# Mutating a nanobody against a Streptomyces DUF6415 protein

The target is a DUF6415 family natural product biosynthesis protein from Streptomyces albidoflavus, possibly a single domain of it.

Target sequence: MPTTETIEDLIEEGLRQGPVPSYVRVGQLNQAIRTEVARAIPLVTARAEHLPDTQRAEISAAIAAAERTLAGGLGDGLVSAVAHVQLLARHARTLRSYEPDAT

The site is helical, covering target residues from Arg34 to His50 and from Glu67 to Ala71. The binder is a 119-residue nanobody whose three variable loops, CDR1 to CDR3, sit on a conserved framework.

Starting binder: EVQLVESGGGVVQPGGSLRLSCAASGSTISGSLMAWYRQAPGKQRELVALIALDGGTESADSVKGRFTISRVNAKDTVYLQMNSLRPEDTALYYCYMLNIVPGAAGSYWGQGTLVTVSS

Backbone model:
Amino acid sequence: MPTTETIEDLIEEGLRQGPVPSYVRVGQLNQAIRTEVARAIPLVTARAEHLPDTQRAEISAAIAAAERTLAGGLGDGLVSAVAHVQLLARHARTLRSYEPDAT
Amino acid sequence: EVQLVESGGGVVQPGGSLRLSCAASGSTISGSLMAWYRQAPGKQRELVALIALDGGTESADSVKGRFTISRVNAKDTVYLQMNSLRPEDTALYYCYMLNIVPGAAGSYWGQGTLVTVSS
């Protein structure tokens, strides 16, 4: 498998509405994207603590939704596994949009 | 019942070092992201450092080069090595665990360990 893929590339693949990936590929996407969602949560949590109540509530809801998805797994087949990975990818995109700027 | 117990806090002079430990019980840490936060008096809580499941780390700019997070999964323990301590590092330091194993997922906080940097 390619080792030069960025997390951004993997998130985009997870979001893709095209041909269904193999079960092996879905597993690889699941592992990488779950790790990225987990990485983003503490960063976004810390940022939210410095924001007004309405913005903090929005971000807290996004975190709670991501945590609910993390509590589940791939399910009992390729269709459910693809759906799970797509939902993880949406969470990763949303949480990354809330991360503090690198500067 | 998952519990996180921090230890290693104390009083130290500027320039000194401390090593914080966080021991998990009721769950292994191998399936979890681990992090340290701190809250100084009168300030909001901030992320200090995190360590992901794959061992990747990130640290706040204010502590980069001085603080190192590490984990020993076999001991279910995460550490924060704090070097070159400054008075502004004075805070209550909290361990945080985000377990992402399906069926066992959850987030947990320790009660904190106090670090005071005082001349």
């Amino acid at each position: 498998m390619p080792t030069t893929e960025t997390i951004e590339d993997l998130i985009e693949e997870g979001l893709r509405q095209g041909p269904v990936p193999s079960y092996v590929r879905v597993g690889q996407l699941n592992q990488a994207i779950r790790t990225e969602v987990a990485r983003a949560i503490p960063l976004v949590t810390a940022r939210a603590e410095h924001l007004p109540d309405t913005q903090r509530a929005e971000i807290s809801a996004a975190i709670a939704a991501a945590e609910r998805t993390l509590a589940g797994g791939l399910g009992d087949g390729l269709v459910s596994a693809v759906a799970h990975v797509q939902l993880l990818a949406r969470h990763a995109r949303t949480l990354r949009s809330y991360e503090p700027d690198a500067t | 019942e998952v519990q996180l117990v921090e230890s290693g806090g104390g009083v130290v002079q500027p320039g000194g070092s401390l090593r914080l430990s966080c021991a998990a019980s009721g769950s292994t840490i191998s399936g979890s992201l681990m992090a340290w936060y701190r809250q100084a008096p009168g300030k909001q809580r901030e992320l200090v450092a995190l360590i992901a499941l794959d061992g990747g780390t990130e640290s706040a700019d204010s502590v980069k080069g001085r603080f190192t997070i590490s984990r020993v999964n076999a001991k279910d323990t995460v550490y924060l090595q704090m070097n070159s301590l400054r008075p502004e590092d004075t805070a209550l330091y909290y361990c945080y665990m985000l377990n992402i194993v399906p069926g066992a997922a959850g987030s947990y906080w320790g009660q904190g360990t106090l670090v005071t940097v005082s001349s």

Numbering is sequential along each chain and follows no antibody scheme. Each design mutates the running best, initially the starting binder. All structures and outcomes come from prediction, and no binding has been measured.

## 1. L33R/P102T/G103I

L33R/P102T/G103I is predicted to underperform the running best by a wide margin. In the starting binder, CDR1 Leu33 rests on target Ala38, Arg39 and Pro42. In CDR3, Pro102 touches target Arg34, Gly72 and Gly73, while Gly103 forms a backbone hydrogen bond with target Ala71. The variant has no reliable pose. Placing arginine near the target's arginines may cause repulsion, but any of the mutations could be responsible.

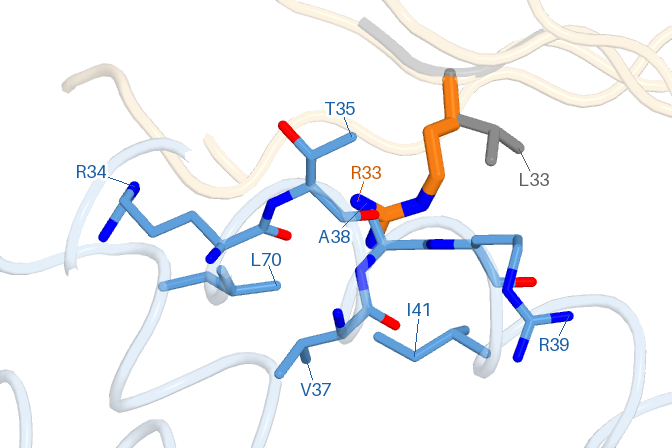
L33R (old side chain gray, new orange) laid onto the earlier pose near target Arg34, Ala38 and Arg39 (blue). Dashes in these pictures mark polar contacts in a single prediction; the description keeps to bonds found in a majority of the models.

## 2. I100F/G103A/S107K

The complex with I100F/G103A/S107K is likely much looser than with the running best. Binder Ile100 lies against target Arg34, Ala38 and Leu70, and its backbone hydrogen-bonds to Arg34. Binder Ser107, also in CDR3, grazes target Glu67. Lysine might pair with that acid, yet no dependable complex emerges, perhaps because phenylalanine crowds the site or alanine restricts the loop.

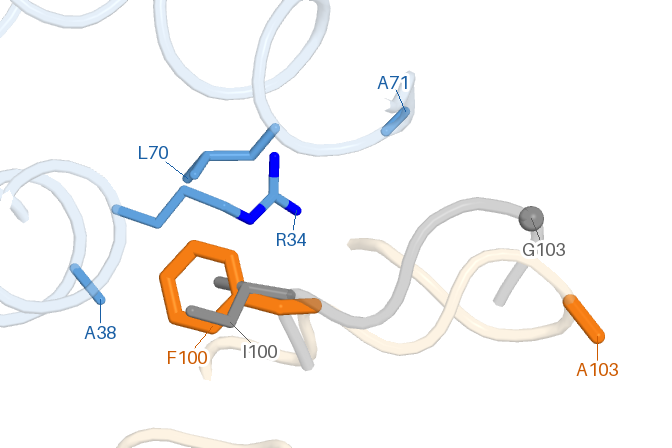
I100F and G103A laid onto the earlier pose beside target Arg34, Ala38, Leu70 and Ala71.

## 3. D54S/L98I/G103A

D54S/L98I/G103A brings a large loss of predicted affinity. The binder's CDR2 Asp54 only brushes target Thr35, whereas CDR3 Leu98 makes hydrophobic contact with target Ala38 and Ile41. Isoleucine keeps that character but branches nearer the backbone. Either this change of shape or the loss of Gly103 could explain why placement becomes uncertain.

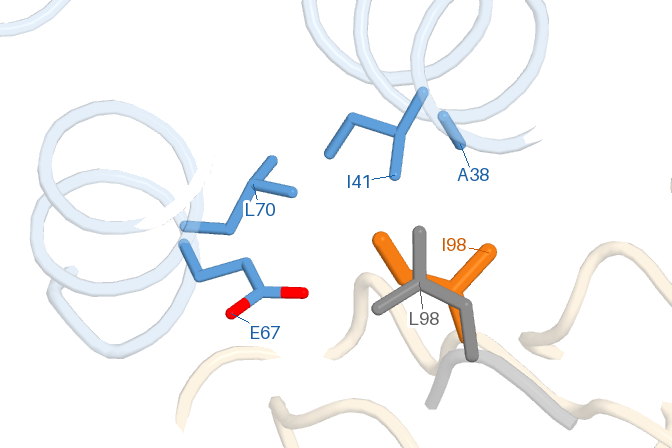
L98I with target Ala38, Ile41, Glu67 and Leu70.

## 4. L33P

Predicted affinity for the L33P variant falls sharply. The leucine's contacts with target Ala38, Arg39 and Pro42 give way to an unresolved interface. Proline is nonpolar too, but it lacks an amide hydrogen and constrains the backbone, so it may distort the end of CDR1.

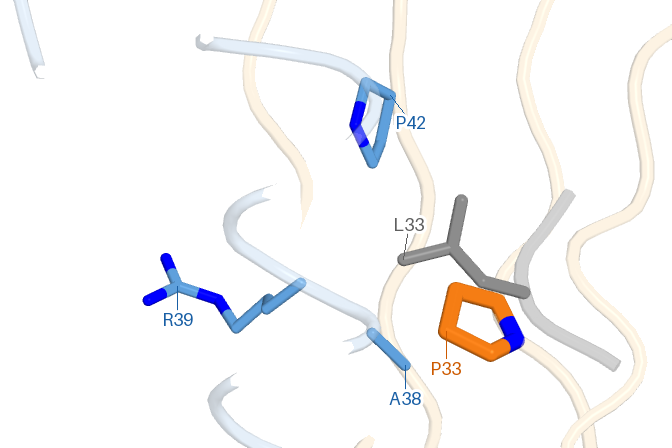
L33P beside target Ala38, Arg39 and Pro42.

## 5. V101P

In terms of predicted binding, V101P is a long step backward from the running best. Binder Val101 has only a glancing contact with target Arg34, too little to explain why the variant finds no clear pose. A second proline directly before binder Pro102 may force CDR3 into an unsuitable shape.

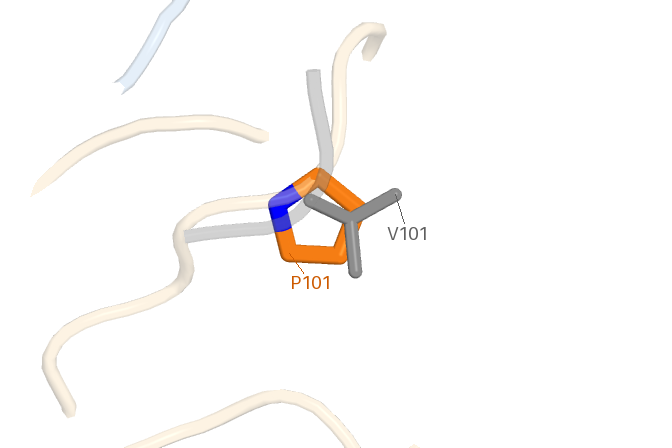
V101P laid onto the earlier pose, with no target residue near enough to draw.

## 6. L33V

L33V is predicted to strengthen binding, and it becomes the running best. Valine keeps the contact with target Ala38 but gives up Arg39 and Pro42, and binder Leu47 also loses target Pro42. The contacts alone therefore do not explain the gain. A compact hydrophobic residue may fit more easily against the helix, without the backbone constraint of proline.

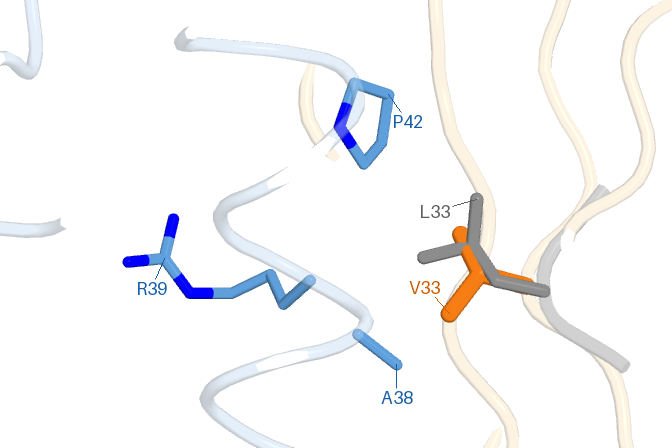
L33V with target Ala38, Arg39 and Pro42.

## 7. V33P/I100L/V101A

V33P/I100L/V101A ranks far below the running best in predicted binding. It replaces the valine on target Ala38, reshapes the side chain against target Arg34, Ala38 and Leu70, and trims the marginal Val101. No trustworthy pose results. Proline at 33 is harmful alone in design 4, so little can be concluded about the other mutations.

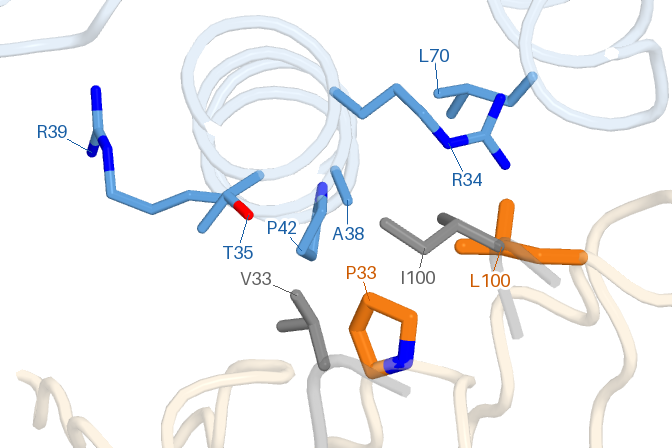
I100L and V33P near target Arg34, Ala38, Pro42 and Leu70.

## 8. L98D/I100Y/S107A

With L98D/I100Y/S107A, the complex is expected to be far looser, and its geometry is undetermined. Aspartate brings a charge to the position facing target Ala38 and Ile41, where shedding water would be costly. Tyrosine adds bulk near target Leu70, and alanine removes a hydroxyl near target Glu67. Each could contribute.

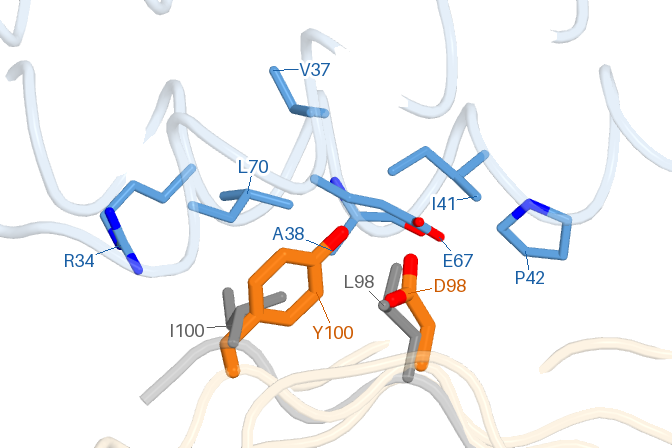
I100Y and L98D laid onto the earlier pose near target Arg34, Ala38, Ile41 and Leu70.

## 9. Y96Q/L98F/S107G

Y96Q/L98F/S107G gives a steep drop in predicted affinity. Binder Tyr96, at the base of CDR3, leans on target Pro42, and aromatic rings commonly pair well with proline. Glutamine removes that ring, phenylalanine enlarges the residue facing target Ala38 and Ile41, and glycine deletes the side chain near target Glu67. Together they leave no convincing pose.

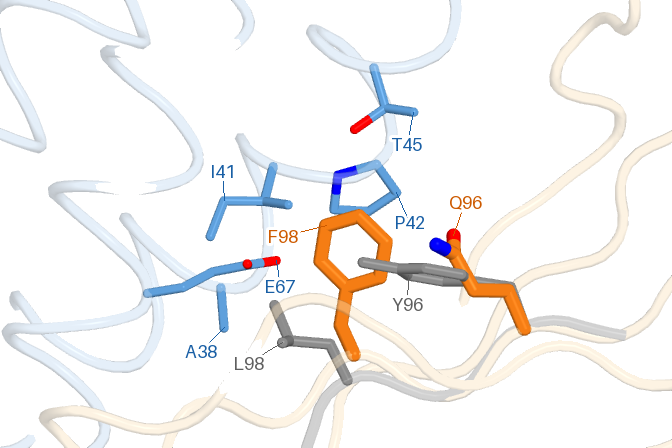
L98F and Y96Q laid onto the earlier pose beside target Ala38, Ile41 and Pro42.

## 10. E58D/L98G/S107G

Predicted affinity for E58D/L98G/S107G goes down markedly, and the binder cannot be placed reliably. In the running best, CDR2 Glu58 forms a salt bridge with target Arg39. Aspartate retains the charge but may not reach. The glycines also strip away Leu98's hydrophobic surface and Ser107's hydroxyl, so the salt bridge is not tested separately.

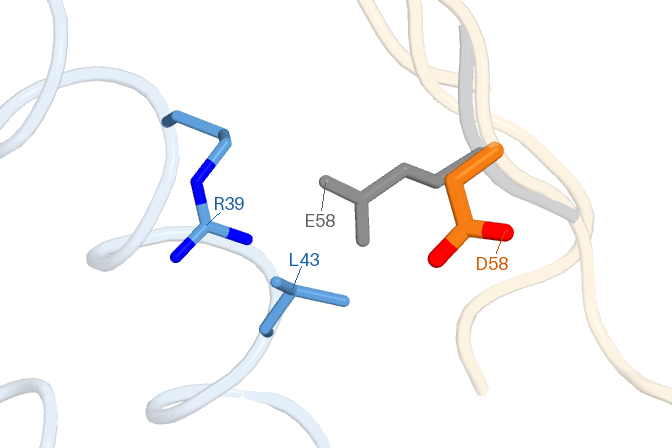
E58D laid onto the earlier pose with target Arg39 and Leu43.

## 11. Y96F/P102Y/S107G

For modelled binding, Y96F/P102Y/S107G is a major setback. Phenylalanine preserves the ring that meets target Pro42, losing only a hydroxyl. Tyrosine replaces the rigid proline beside target Arg34, Gly72 and Gly73, and glycine adds flexibility near target Glu67. A less organized CDR3 could account for the lack of a settled pose.

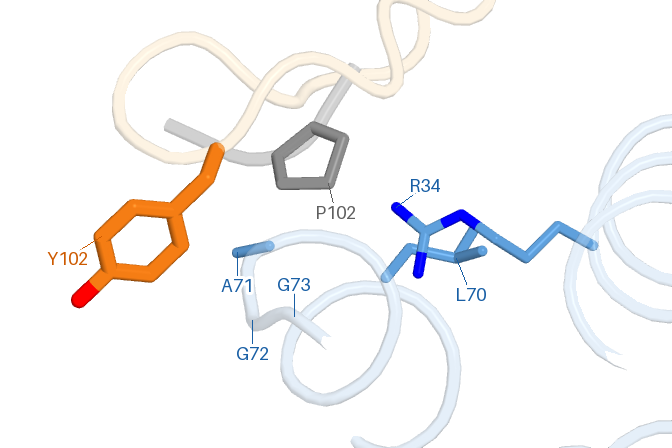
P102Y near target Arg34, Ala71, Gly72 and Gly73.

## 12. G56K/N99L/S107T

G56K/N99L/S107T is expected to strengthen binding, and all three mutations are carried forward. Where Ser107 only skims target Glu67, Thr107 hydrogen-bonds to it, perhaps because the branched side chain steadies the hydroxyl. Binder positions 56 and 99 make no lasting target contact before or after.

The interface also shifts. Binder Leu53 gains target Thr35 and Ala38, and binder Asp54 settles against Thr35. Binder Ile100 loses its hydrogen bond to target Arg34 and its contact with Ala38, while binder Pro102 leaves target Gly72. The new hydrogen bond is a plausible contributor, but no mutation is isolated.

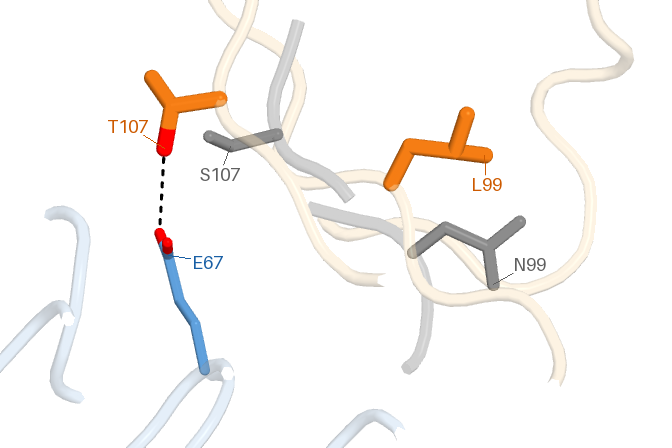
S107T and N99L with target Glu67.

## 13. A52G/A104S/G106R

A52G/A104S/G106R is predicted to outperform the running best and takes its place. Binder position 52 stays clear of the target, Ser104 brushes target Ala71 as alanine does, and Arg106 loses the glycine's faint contact with target Glu67.

Elsewhere, framework Arg45 gains packing against target Glu49 and a backbone hydrogen bond to target His50. Binder Leu47 trades target Leu43 for Pro42, and binder Leu98 loses a contact with target Glu67. The benefit therefore seems indirect, possibly a reseating of the binder, and cannot be assigned to one mutation.

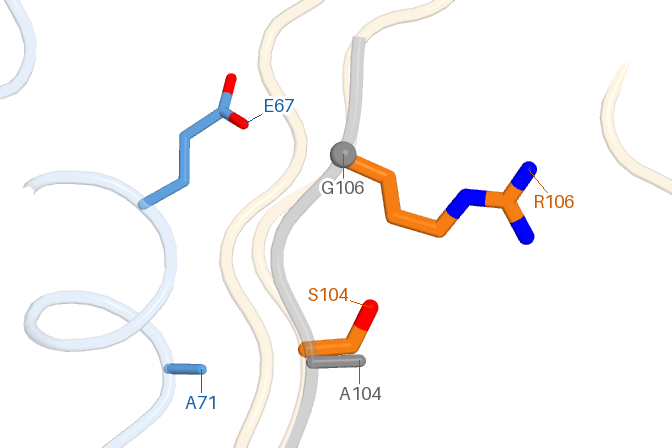
A104S and G106R near target Glu67 and Ala71.

## 14. L50H/D54E/Y96F

The complex bearing L50H/D54E/Y96F is likely much weaker than that of the running best, and its arrangement is unclear. CDR2 Leu50 meets target Leu43, a hydrophobic pairing that polar histidine may suit poorly. Glutamate lengthens the side chain on target Thr35, and Tyr96 again loses its hydroxyl near target Pro42. These effects cannot be separated.

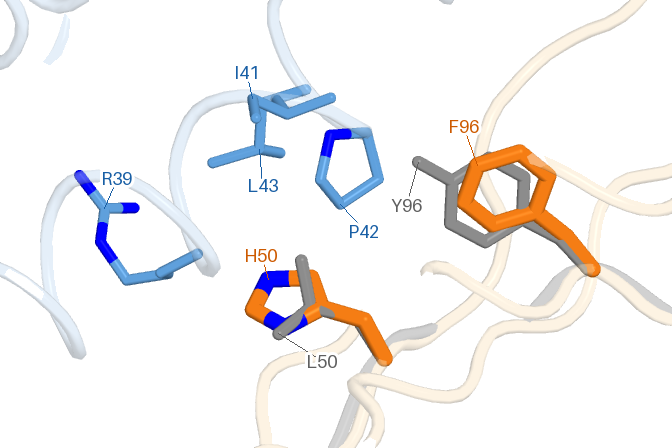
L50H and Y96F laid onto the earlier pose beside target Pro42 and Leu43.

## 15. T107Y

T107Y alone causes a large loss of predicted affinity. Threonine hydrogen-bonds to target Glu67, whereas the tyrosine variant has no well-defined interface. Both residues carry a hydroxyl, but tyrosine holds it much farther out on a bulky ring, which suggests that size and reach matter here.

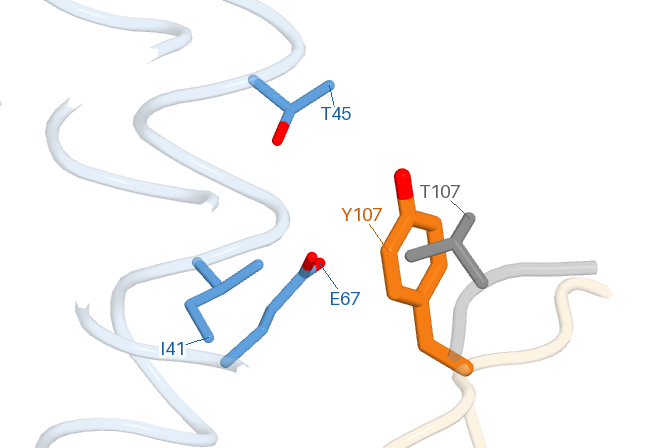
T107Y with target Ile41, Thr45 and Glu67.

## 16. Y96K

Predicted affinity for Y96K drops steeply, with no credible pose remaining. A flexible, charged chain replaces the ring against target Pro42. Lysine probably covers this nonpolar surface poorly and is costly to bury.

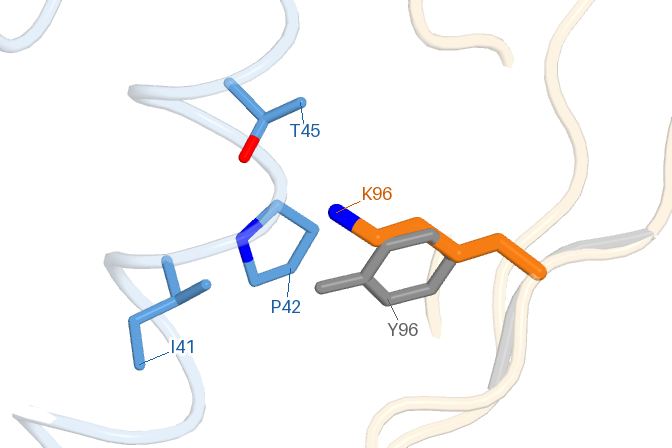
Y96K laid onto the earlier pose near target Ile41, Pro42 and Thr45.

## 17. Y96W/L98R/G103F

In predicted binding, Y96W/L98R/G103F is a large step back. All three side chains grow: tryptophan at target Pro42, charged arginine at target Ala38 and Ile41, and phenylalanine where the binder's backbone bonds to target Ala71. Crowding or buried charge could explain the failure to dock consistently.

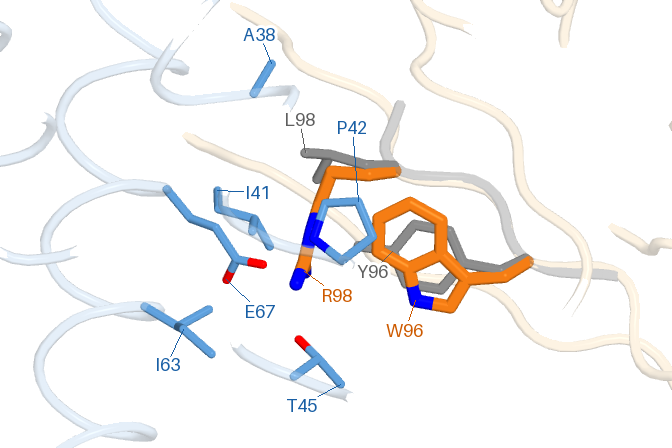
L98R and Y96W laid onto the earlier pose near target Ala38, Ile41 and Pro42.

## 18. L50M/L98V/I100N

L50M/L98V/I100N is predicted to weaken binding greatly, leaving the pose in doubt. Methionine is a more flexible partner for target Leu43, valine shortens the reach toward target Ala38 and Ile41, and asparagine puts a polar group against target Leu70. The changes may jointly erode hydrophobic packing.

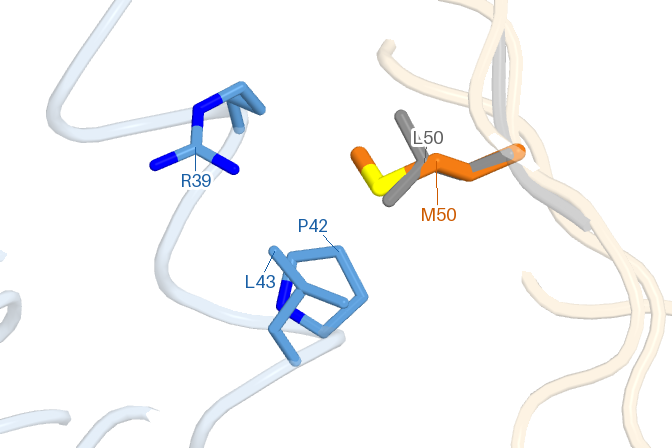
L50M laid onto the earlier pose with target Arg39, Pro42 and Leu43.

## 19. Y96I

Y96I is computed to fall far short of the running best. Isoleucine is hydrophobic, yet the contact with target Pro42 gives way to an uncertain pose. Together with Y96K, this suggests a need for tyrosine's particular shape. Phenylalanine and tryptophan appear only in much poorer combinations, so the roles of ring and hydroxyl remain open.

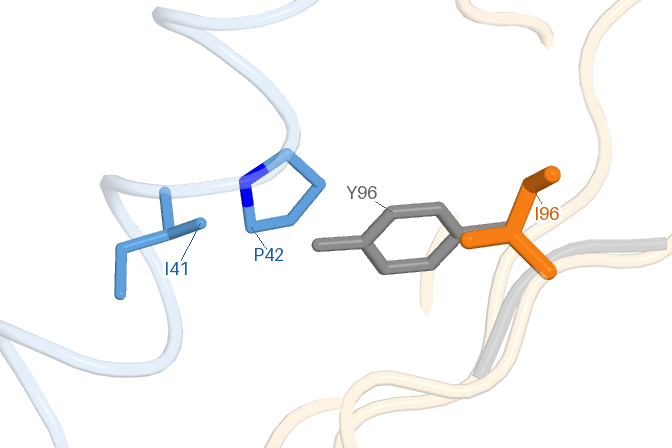
Y96I laid onto the earlier pose beside target Ile41 and Pro42.

## What the predictions favor

The best binder overall is design 13, which carries L33V/A52G/G56K/N99L/A104S/G106R/S107T. Its interface is modelled with confidence, and its predicted binding is far better than that of the start.

Final binder: EVQLVESGGGVVQPGGSLRLSCAASGSTISGSVMAWYRQAPGKQRELVALIGLDGKTESADSVKGRFTISRVNAKDTVYLQMNSLRPEDTALYYCYMLLIVPGSARTYWGQGTLVTVSS

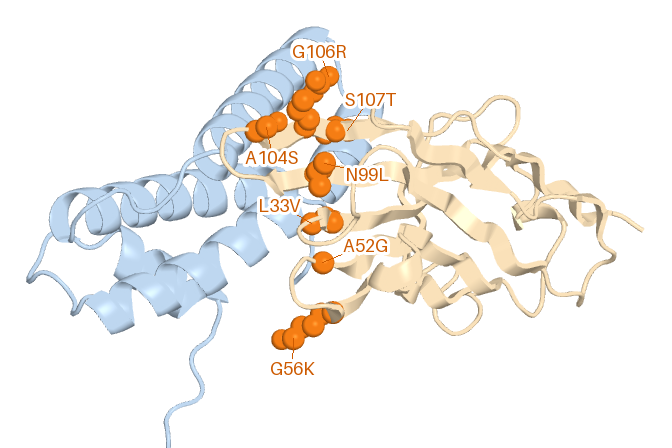
The final complex, with the target pale blue, the binder pale orange and side chains that differ from the start as orange spheres.

At the center of the site, the predictions favor closely fitted hydrophobic side chains. Target Ala38 takes the binder's compact Val33, along with Leu53 and Leu98, which also reaches target Ile41. Target Pro42 takes binder Tyr37, Leu47 and Tyr96, with Tyr37 also hydrogen-bonding to its backbone. Binder Leu50 and Ile100 cover target Leu43 and Leu70, respectively.

Polar contacts surround this center. Binder Glu58 and Arg45 form salt bridges with target Arg39 and Glu49, and binder Gln44 hydrogen-bonds to target Glu49 and His50. The small hydroxyl-bearing Thr107 engages target Glu67, while the backbone of binder Gly103 bonds to target Ala71.

The clearest things to avoid, each shown by a single mutation, are proline at binder position 33 or 101, lysine or isoleucine at 96, and tyrosine at 107. The predictions also favor keeping Leu50, Leu98, Ile100, Pro102 and Gly103, although these change only in combination, so their individual importance is less certain.